Scientist: The target is the sulfur carrier protein ThiS from a BD1-7 clade bacterium: MIDVSINDQKRTFDGPLSIEAVLEETGYEARKVAVAINTNFVPRSGYAEAIIKAGDKIDILAAVQGG

The starting antibody Fv, numbered sequentially along each chain (H: for heavy, L: for light, no prefix for the target), is: VH: QVQLQQSGGGSVKPGGSLKLSCSASGFKVINSAMSWVRQTPEKRLEWVASMFIIGNIKYPDTVKGRFTISRDTVKNIVYLQMSSLRSEDTAMYYCVRIRRSESYWGQGTTVTVSS VL: DVLLTQTPLSLPVSLGEQASISCRSSQSLLDAGRKNSLEWYLQKPGQSPKLLIYKVSNRASGVPDRFSGSGSGTDFTLKISRVEAEDLGIYYCFQRGFSPWTFGGGTKLEIK

The two are predicted to dock like this:
Amino acid sequence: MIDVSINDQKRTFDGPLSIEAVLEETGYEARKVAVAINTNFVPRSGYAEAIIKAGDKIDILAAVQGG
Amino acid sequence: QVQLQQSGGGSVKPGGSLKLSCSASGFKVINSAMSWVRQTPEKRLEWVASMFIIGNIKYPDTVKGRFTISRDTVKNIVYLQMSSLRSEDTAMYYCVRIRRSESYWGQGTTVTVSS
Amino acid sequence: DVLLTQTPLSLPVSLGEQASISCRSSQSLLDAGRKNSLEWYLQKPGQSPKLLIYKVSNRASGVPDRFSGSGSGTDFTLKISRVEAEDLGIYYCFQRGFSPWTFGGGTKLEIK
Repeated sequence: MIDVSINDQKRTFDGPLSIEAVLEETGYEARKVAVAINTNFVPRSGYAEAIIKAGDKIDILAAVQGG
Repeated sequence: QVQLQQSGGGSVKPGGSLKLSCSASGFKVINSAMSWVRQTPEKRLEWVASMFIIGNIKYPDTVKGRFTISRDTVKNIVYLQMSSLRSEDTAMYYCVRIRRSESYWGQGTTVTVSS
Repeated sequence: DVLLTQTPLSLPVSLGEQASISCRSSQSLLDAGRKNSLEWYLQKPGQSPKLLIYKVSNRASGVPDRFSGSGSGTDFTLKISRVEAEDLGIYYCFQRGFSPWTFGGGTKLEIK
């Protein structure tokens, strides 16, 4: 079990996950968000390789594109 | 061991309501996206609901406003409340946990909507 | 909505033969924000669907290596190199990169 925060809310996972998997579990569409781990930007090309660990602070920000 | 044990279902007339249950073991539903998928008598598979870990919910237009997915995180149960049922809703309903490399399906619950 | 069109609808084979199933998407699945979000499921008679292939070509745990997936963009293929009796059932392709999530219409693999 690892505990992280996602947008300042505590979330618990049964093991390490990539950011790609986190986006699936949260229902965010990867093409519509920006992601940071501990304030460090994660590029979309790196989502599958960016593995979260216990204590990480994850920020998922929806991109607003007009109307 | 991840298991999804379903219950509920049955026959109702058009306009009726049913509530399906999906009891999860081997994981906590609060920590997992959960979905419902139905299989029509013609064997077509249709996604009908998802609830994600942050509490957001998605439905296709075919059931939006009539179906409600919910969960009881203490009992570790996912529900599908179905209202205003139509004959087209007749199907086997599966509770599903879809992950990238894994997919777990319940045993299915039959819903029949007929006059 | 993303339409997945499977061909053939029914595929009779002899045991030991190769089988090939096609899935064509109405739009590129590369645009989903997750490259190649195409999955394959098998539903054996009387059972729930079971995941065979995820992300086009990755076998799920416990899936024999006689199953292989390939393709990109709009055209995808599932191949079974040597069909066994346990492989019989209905095969579905599935995408979940675009809402609503959609399945192909199914391909029934059956004995000649």

Colleague: Every structure and outcome here is computed, and none has been confirmed by experiment.

Scientist: Does the first mutation, I to D at position H:54, damage the interface?

Colleague: Yes, predicted binding suffers. In CDR-H2, H:I54 rests against R11, T26 and Y28, which aspartate only grazes. It forms no salt bridge with R11, so the lost packing apparently goes uncompensated.

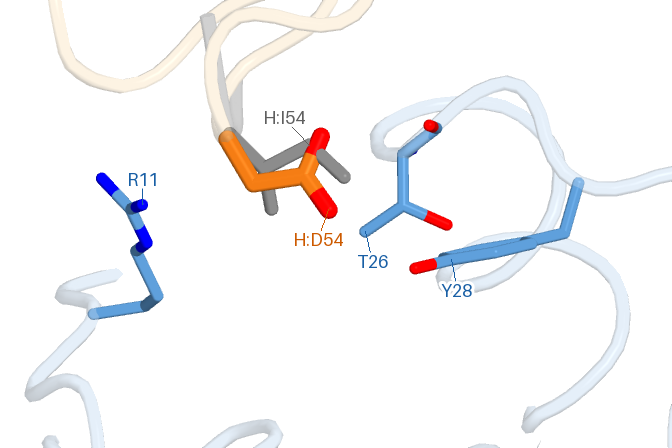
I to D at H:54 near R11, T26 and Y28, with the old side chain gray, the new one orange and target residues blue. Each close-up shows one of several predicted models, with close polar atoms joined by dashes; the text counts only contacts that most of the models share.

Scientist: Weaker or stronger: N to Q at position H:31 with R to Y at position L:96?

Colleague: Weaker, as modelled. Either amide at H:31 touches T12, but tyrosine merely lies against E24, where L:R96 makes a salt bridge. Losing that charge pair is the likely cause, though the mutations aren't separated.

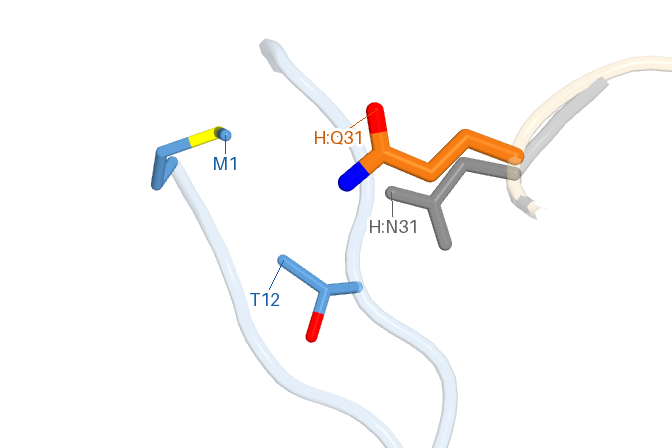
N to Q at H:31, beside target M1 and T12.

Scientist: Should we avoid combining F to G at position H:52, A to D at L:32 and R to G at L:34?

Colleague: Yes, expected binding drops sharply, and no reliable complex emerges. The glycines remove the H:F52 ring from E25, T26 and G27, and the L:R34 salt bridge from E24. L:A32 only skims R31 beforehand. Either glycine could be costly.

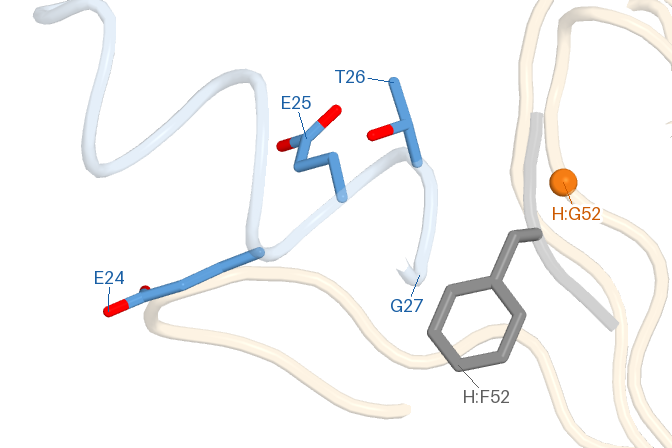
F to G at H:52, with target residues E24 through G27.

Scientist: Does I to Y at position H:53 harm the interface?

Colleague: Yes, severely, in the prediction. H:I53 nestles against F13, E25 and T26 and makes backbone hydrogen bonds with R11 and E25. With tyrosine, the binder can't be placed with confidence. The ring is probably too bulky for this spot.

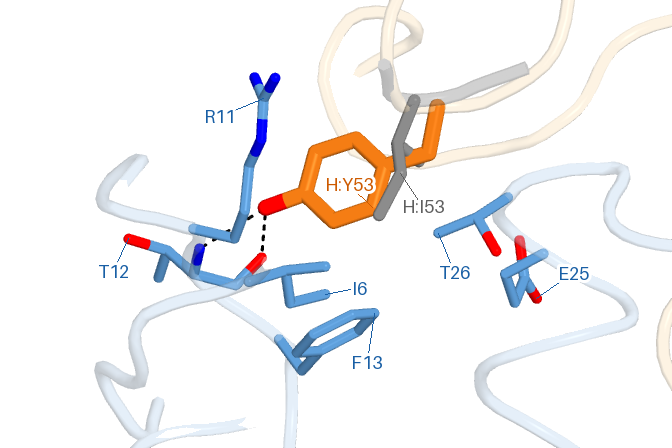
I to Y at H:53, among target R11, F13, E25 and T26.

Scientist: Is binding weaker or stronger with G to S at position L:33 and G to L at L:97?

Colleague: It is predicted to be stronger, so this becomes the working design. Local contacts explain little: L:33 trades faint contact with A30 and R31 for faint contact with E20, and L:L97 has no steady partner. Elsewhere, H:I30 now meets R11, and H:I54 reaches I6 and Q9, suggesting that the binder settles differently.

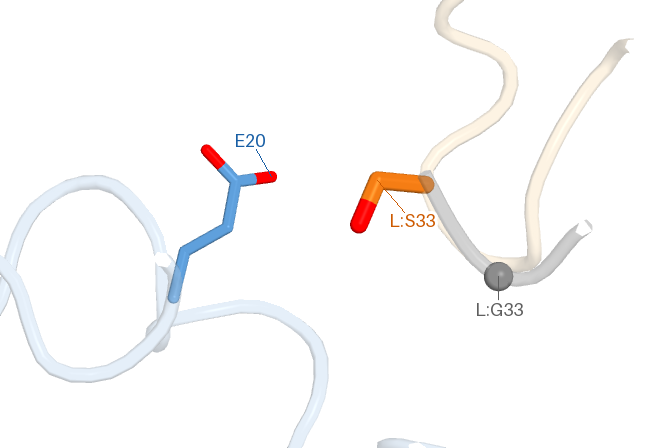
G to S at L:33 near target E20, with the old binder overlaid on the new pose.

Scientist: Should N to L at position H:56 be avoided?

Colleague: No, it boosts computed binding and joins the working design. Asparagine's hydrogen bond to the T26 backbone gives way to leucine packing against G27. Salt bridges form from H:R97 to D14 and H:R100 to E20, while H:I30 leaves R11 and H:N31 loses its hydrogen bond to T12. The benefit may come from this whole exchange.

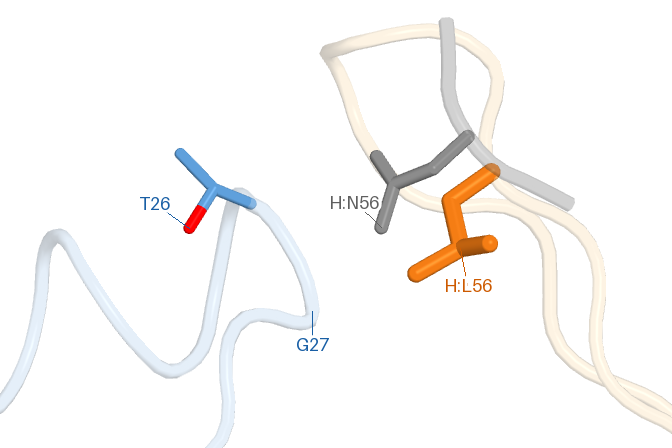
N to L at H:56, beside target T26 and G27.

Scientist: Is there any damage from R to S at position H:100 with F to Y at L:98?

Colleague: No, predicted binding holds, though the working design stays as it is. Serine gives up arginine's salt bridges with E20 and E24, and H:R99 loses its bridge to D14. Either ring at L:98 lies against R31. Those bridges seem dispensable in this combination.

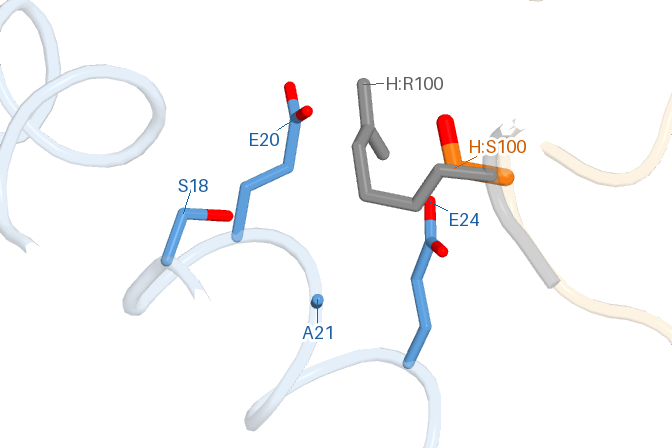
R to S at H:100, with target S18, E20, A21 and E24.

Scientist: Weaker or stronger, then: R to K at position H:100, again with F to Y at L:98?

Colleague: Weaker than the working design, by prediction. Lysine keeps the bridge to E20 but not E24, and H:R97 parts from D14. The contacts don't explain why keeping the charge fares worse than serine does.

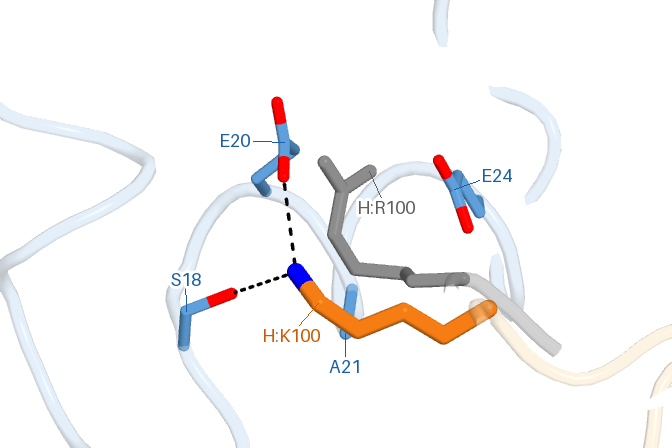
R to K at H:100, with target S18, E20, A21 and E24.

Scientist: Should we steer clear of N to T at position H:31?

Colleague: Yes, modelled binding drops. Asparagine sits against T12, whereas threonine only brushes T12, F13, D14 and E25. H:I54 gains contact with R11, but that apparently can't offset the branched side chain's looser fit.

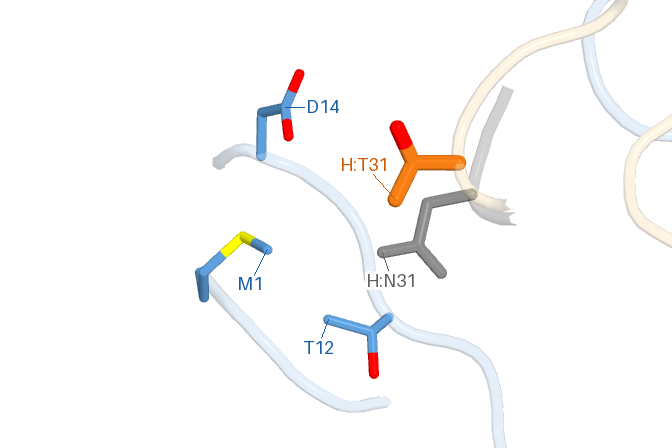
N to T at H:31, near target M1, T12 and D14.

Scientist: Does F to G at position H:52 with I to R at H:53 hurt?

Colleague: Yes, predicted binding suffers greatly, leaving no trustworthy pose. This step strips away the ring covering E25 to G27 and puts a long, charged side chain where isoleucine meets F13, near the positive R11. Both changes plausibly contribute.

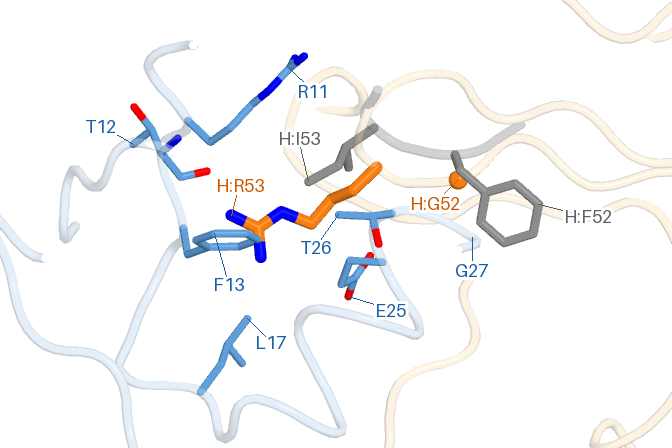
I to R at H:53 and F to G at H:52, overlaid on the earlier pose near target R11, F13 and E25 through G27.

Scientist: Weaker or stronger: S to A at position H:32, I to L at H:54 and F to R at L:98?

Colleague: Stronger, as computed, and all three enter the working design. H:I54 touches T26 and Y28 at this stage, while leucine spans I6, Q9, R11 and T26. H:I30 regains R11 and H:N31 its hydrogen bond to T12, though H:R97 loses its D14 bridge. H:32 hardly reaches E25 either way, and L:R98 swaps packing against R31 for a potentially repulsive approach. Leucine looks the likeliest contributor, but nothing isolates it.

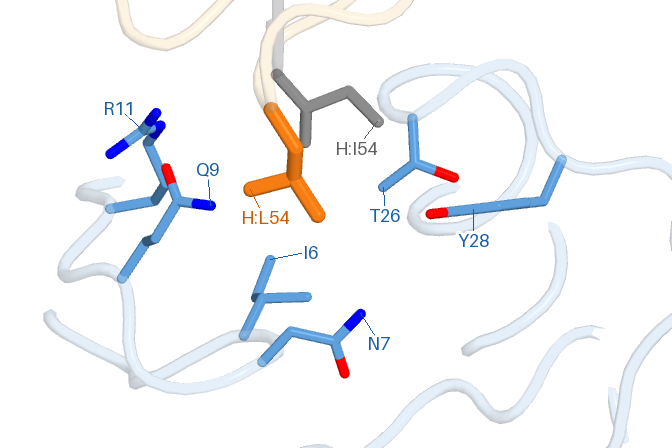
I to L at H:54, among target I6, Q9, R11, T26 and Y28.

Scientist: Should K to G at position L:35 be avoided?

Colleague: Not necessarily; it's predicted to be neutral, and isn't kept. Lysine only skims A48 and E49, so glycine has little to lose. Nearby contacts reshuffle: L:S33 meets R44 and Y47, L:R34 meets E20, and L:A32 leaves R44.

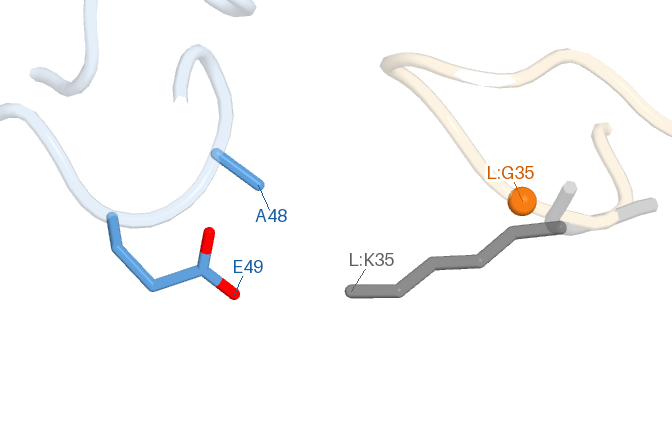
K to G at L:35, near target A48 and E49.

Scientist: Can you tell me whether I to F at position H:30 damages the interface?

Colleague: Binding is expected to hold, and the working design keeps isoleucine. Phenylalanine still leans on R11 but loses the backbone hydrogen bond to it. Perhaps the ring compensates, or that bond matters little.

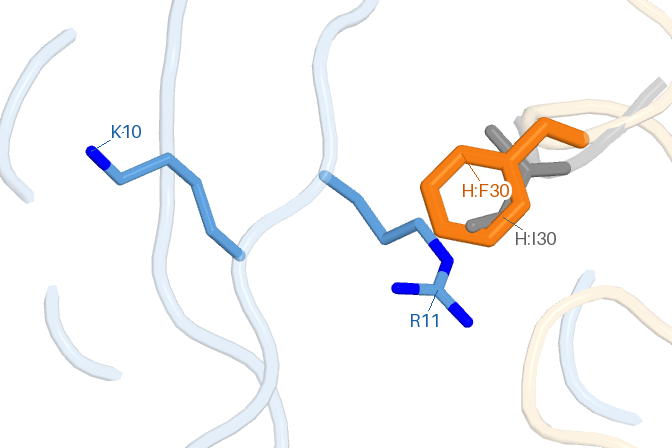
I to F at H:30, beside target K10 and R11.

Scientist: Weaker or stronger: L to Q at position H:54, L to Y at H:56 and A to R at L:32?

Colleague: Far weaker, in the prediction. Glutamine hydrogen-bonds to the T26 backbone but abandons I6, Q9 and R11. Tyrosine stays against G27, while L:R32 presses on R31 and R44, bringing like charges together. H:I30 also loses R11, and H:K58 its hydrogen bond to G27. Lost packing and repulsion may both matter.

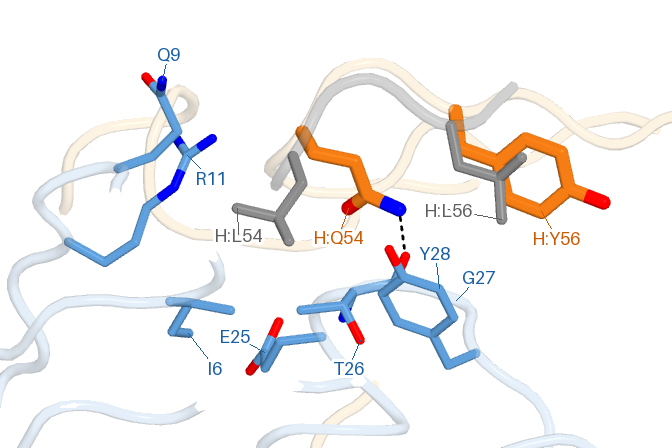
L to Q at H:54 and L to Y at H:56, with target I6, Q9, R11, T26 and G27.

Scientist: Is L to I at position H:56 one to avoid?

Colleague: Not necessarily; computed binding is about the same, and leucine stays. Contact shifts from G27 to Y28, so this target loop seems to accept either aliphatic shape.

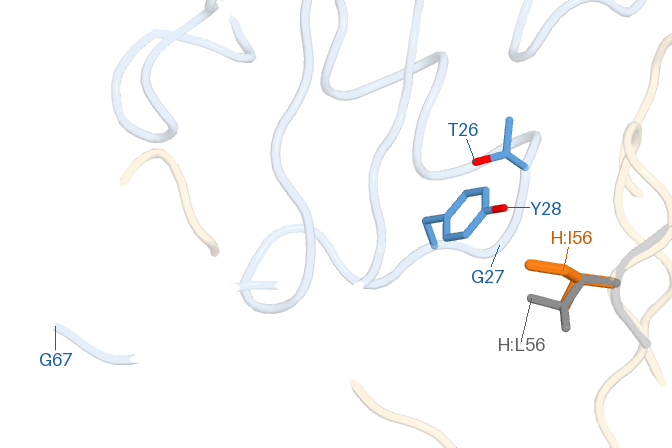
L to I at H:56, near target T26, G27 and Y28.

Scientist: Does the interface suffer with N to E at position H:31, S to L at L:33 and R to E at L:96?

Colleague: Yes, predicted binding falls steeply. H:E31 still touches T12 but lacks the hydrogen bond, and H:I30 loses its own to R11. L:L33 gains packing against A30 and R44. L:E96 loses the E24 salt bridge and finds no stable partner. Reversing that charge is a natural suspect, though all three change together.

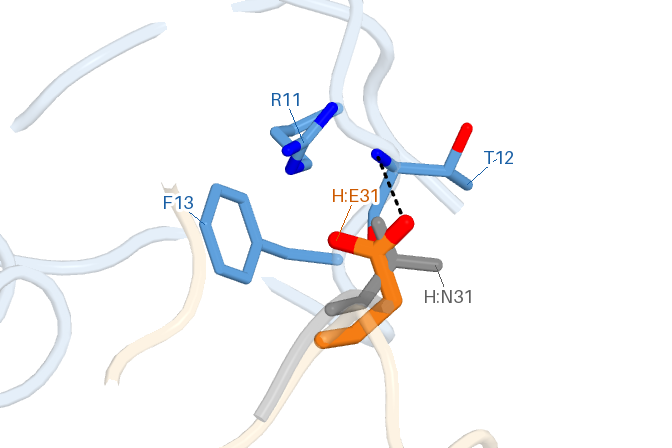
N to E at H:31, beside target R11, T12 and F13.

Scientist: Which design comes out best overall?

Colleague: The one carrying H:A32, H:L54, H:L56, L:S33, L:L97 and L:R98. Its interface is confidently modelled, and it is predicted to bind far better than the start: VH: QVQLQQSGGGSVKPGGSLKLSCSASGFKVINAAMSWVRQTPEKRLEWVASMFILGLIKYPDTVKGRFTISRDTVKNIVYLQMSSLRSEDTAMYYCVRIRRSESYWGQGTTVTVSS VL: DVLLTQTPLSLPVSLGEQASISCRSSQSLLDASRKNSLEWYLQKPGQSPKLLIYKVSNRASGVPDRFSGSGSGTDFTLKISRVEAEDLGIYYCFQRLRSPWTFGGGTKLEIK

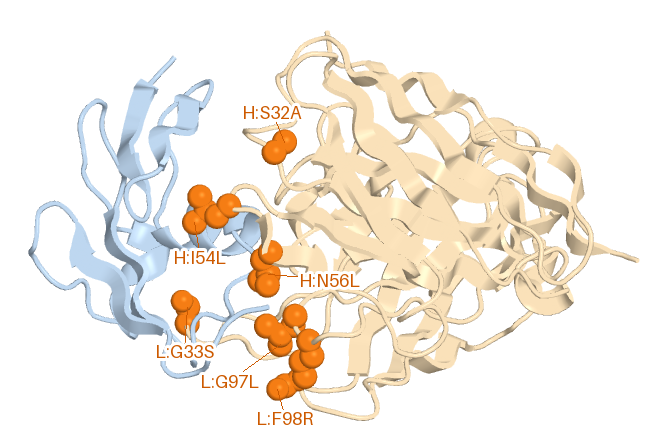
The whole final complex, with the target pale blue, the binder pale orange and side chains that differ from the start as orange spheres.

Scientist: So what does this target want from a binder?

Colleague: The predictions favor a hydrophobic CDR-H2: phenylalanine at H:52 over E25 to G27, isoleucine at H:53 against F13, leucine at H:54 reaching I6 and Q9, and leucine or isoleucine at H:56. Around it, they favor asparagine at H:31 for T12 and arginine at L:96 for E24. H:R99, H:R100 and L:K55 also pair with the target's acidic residues, though not every salt bridge appears necessary. H:30 and L:35 each tolerate a substitution.

They disfavor tyrosine at H:53, aspartate at H:54 and threonine at H:31. On the less direct evidence of combined mutations, they also argue against glycine at H:52, arginine at H:53, glutamine at H:54 and removing the positive charge at L:96.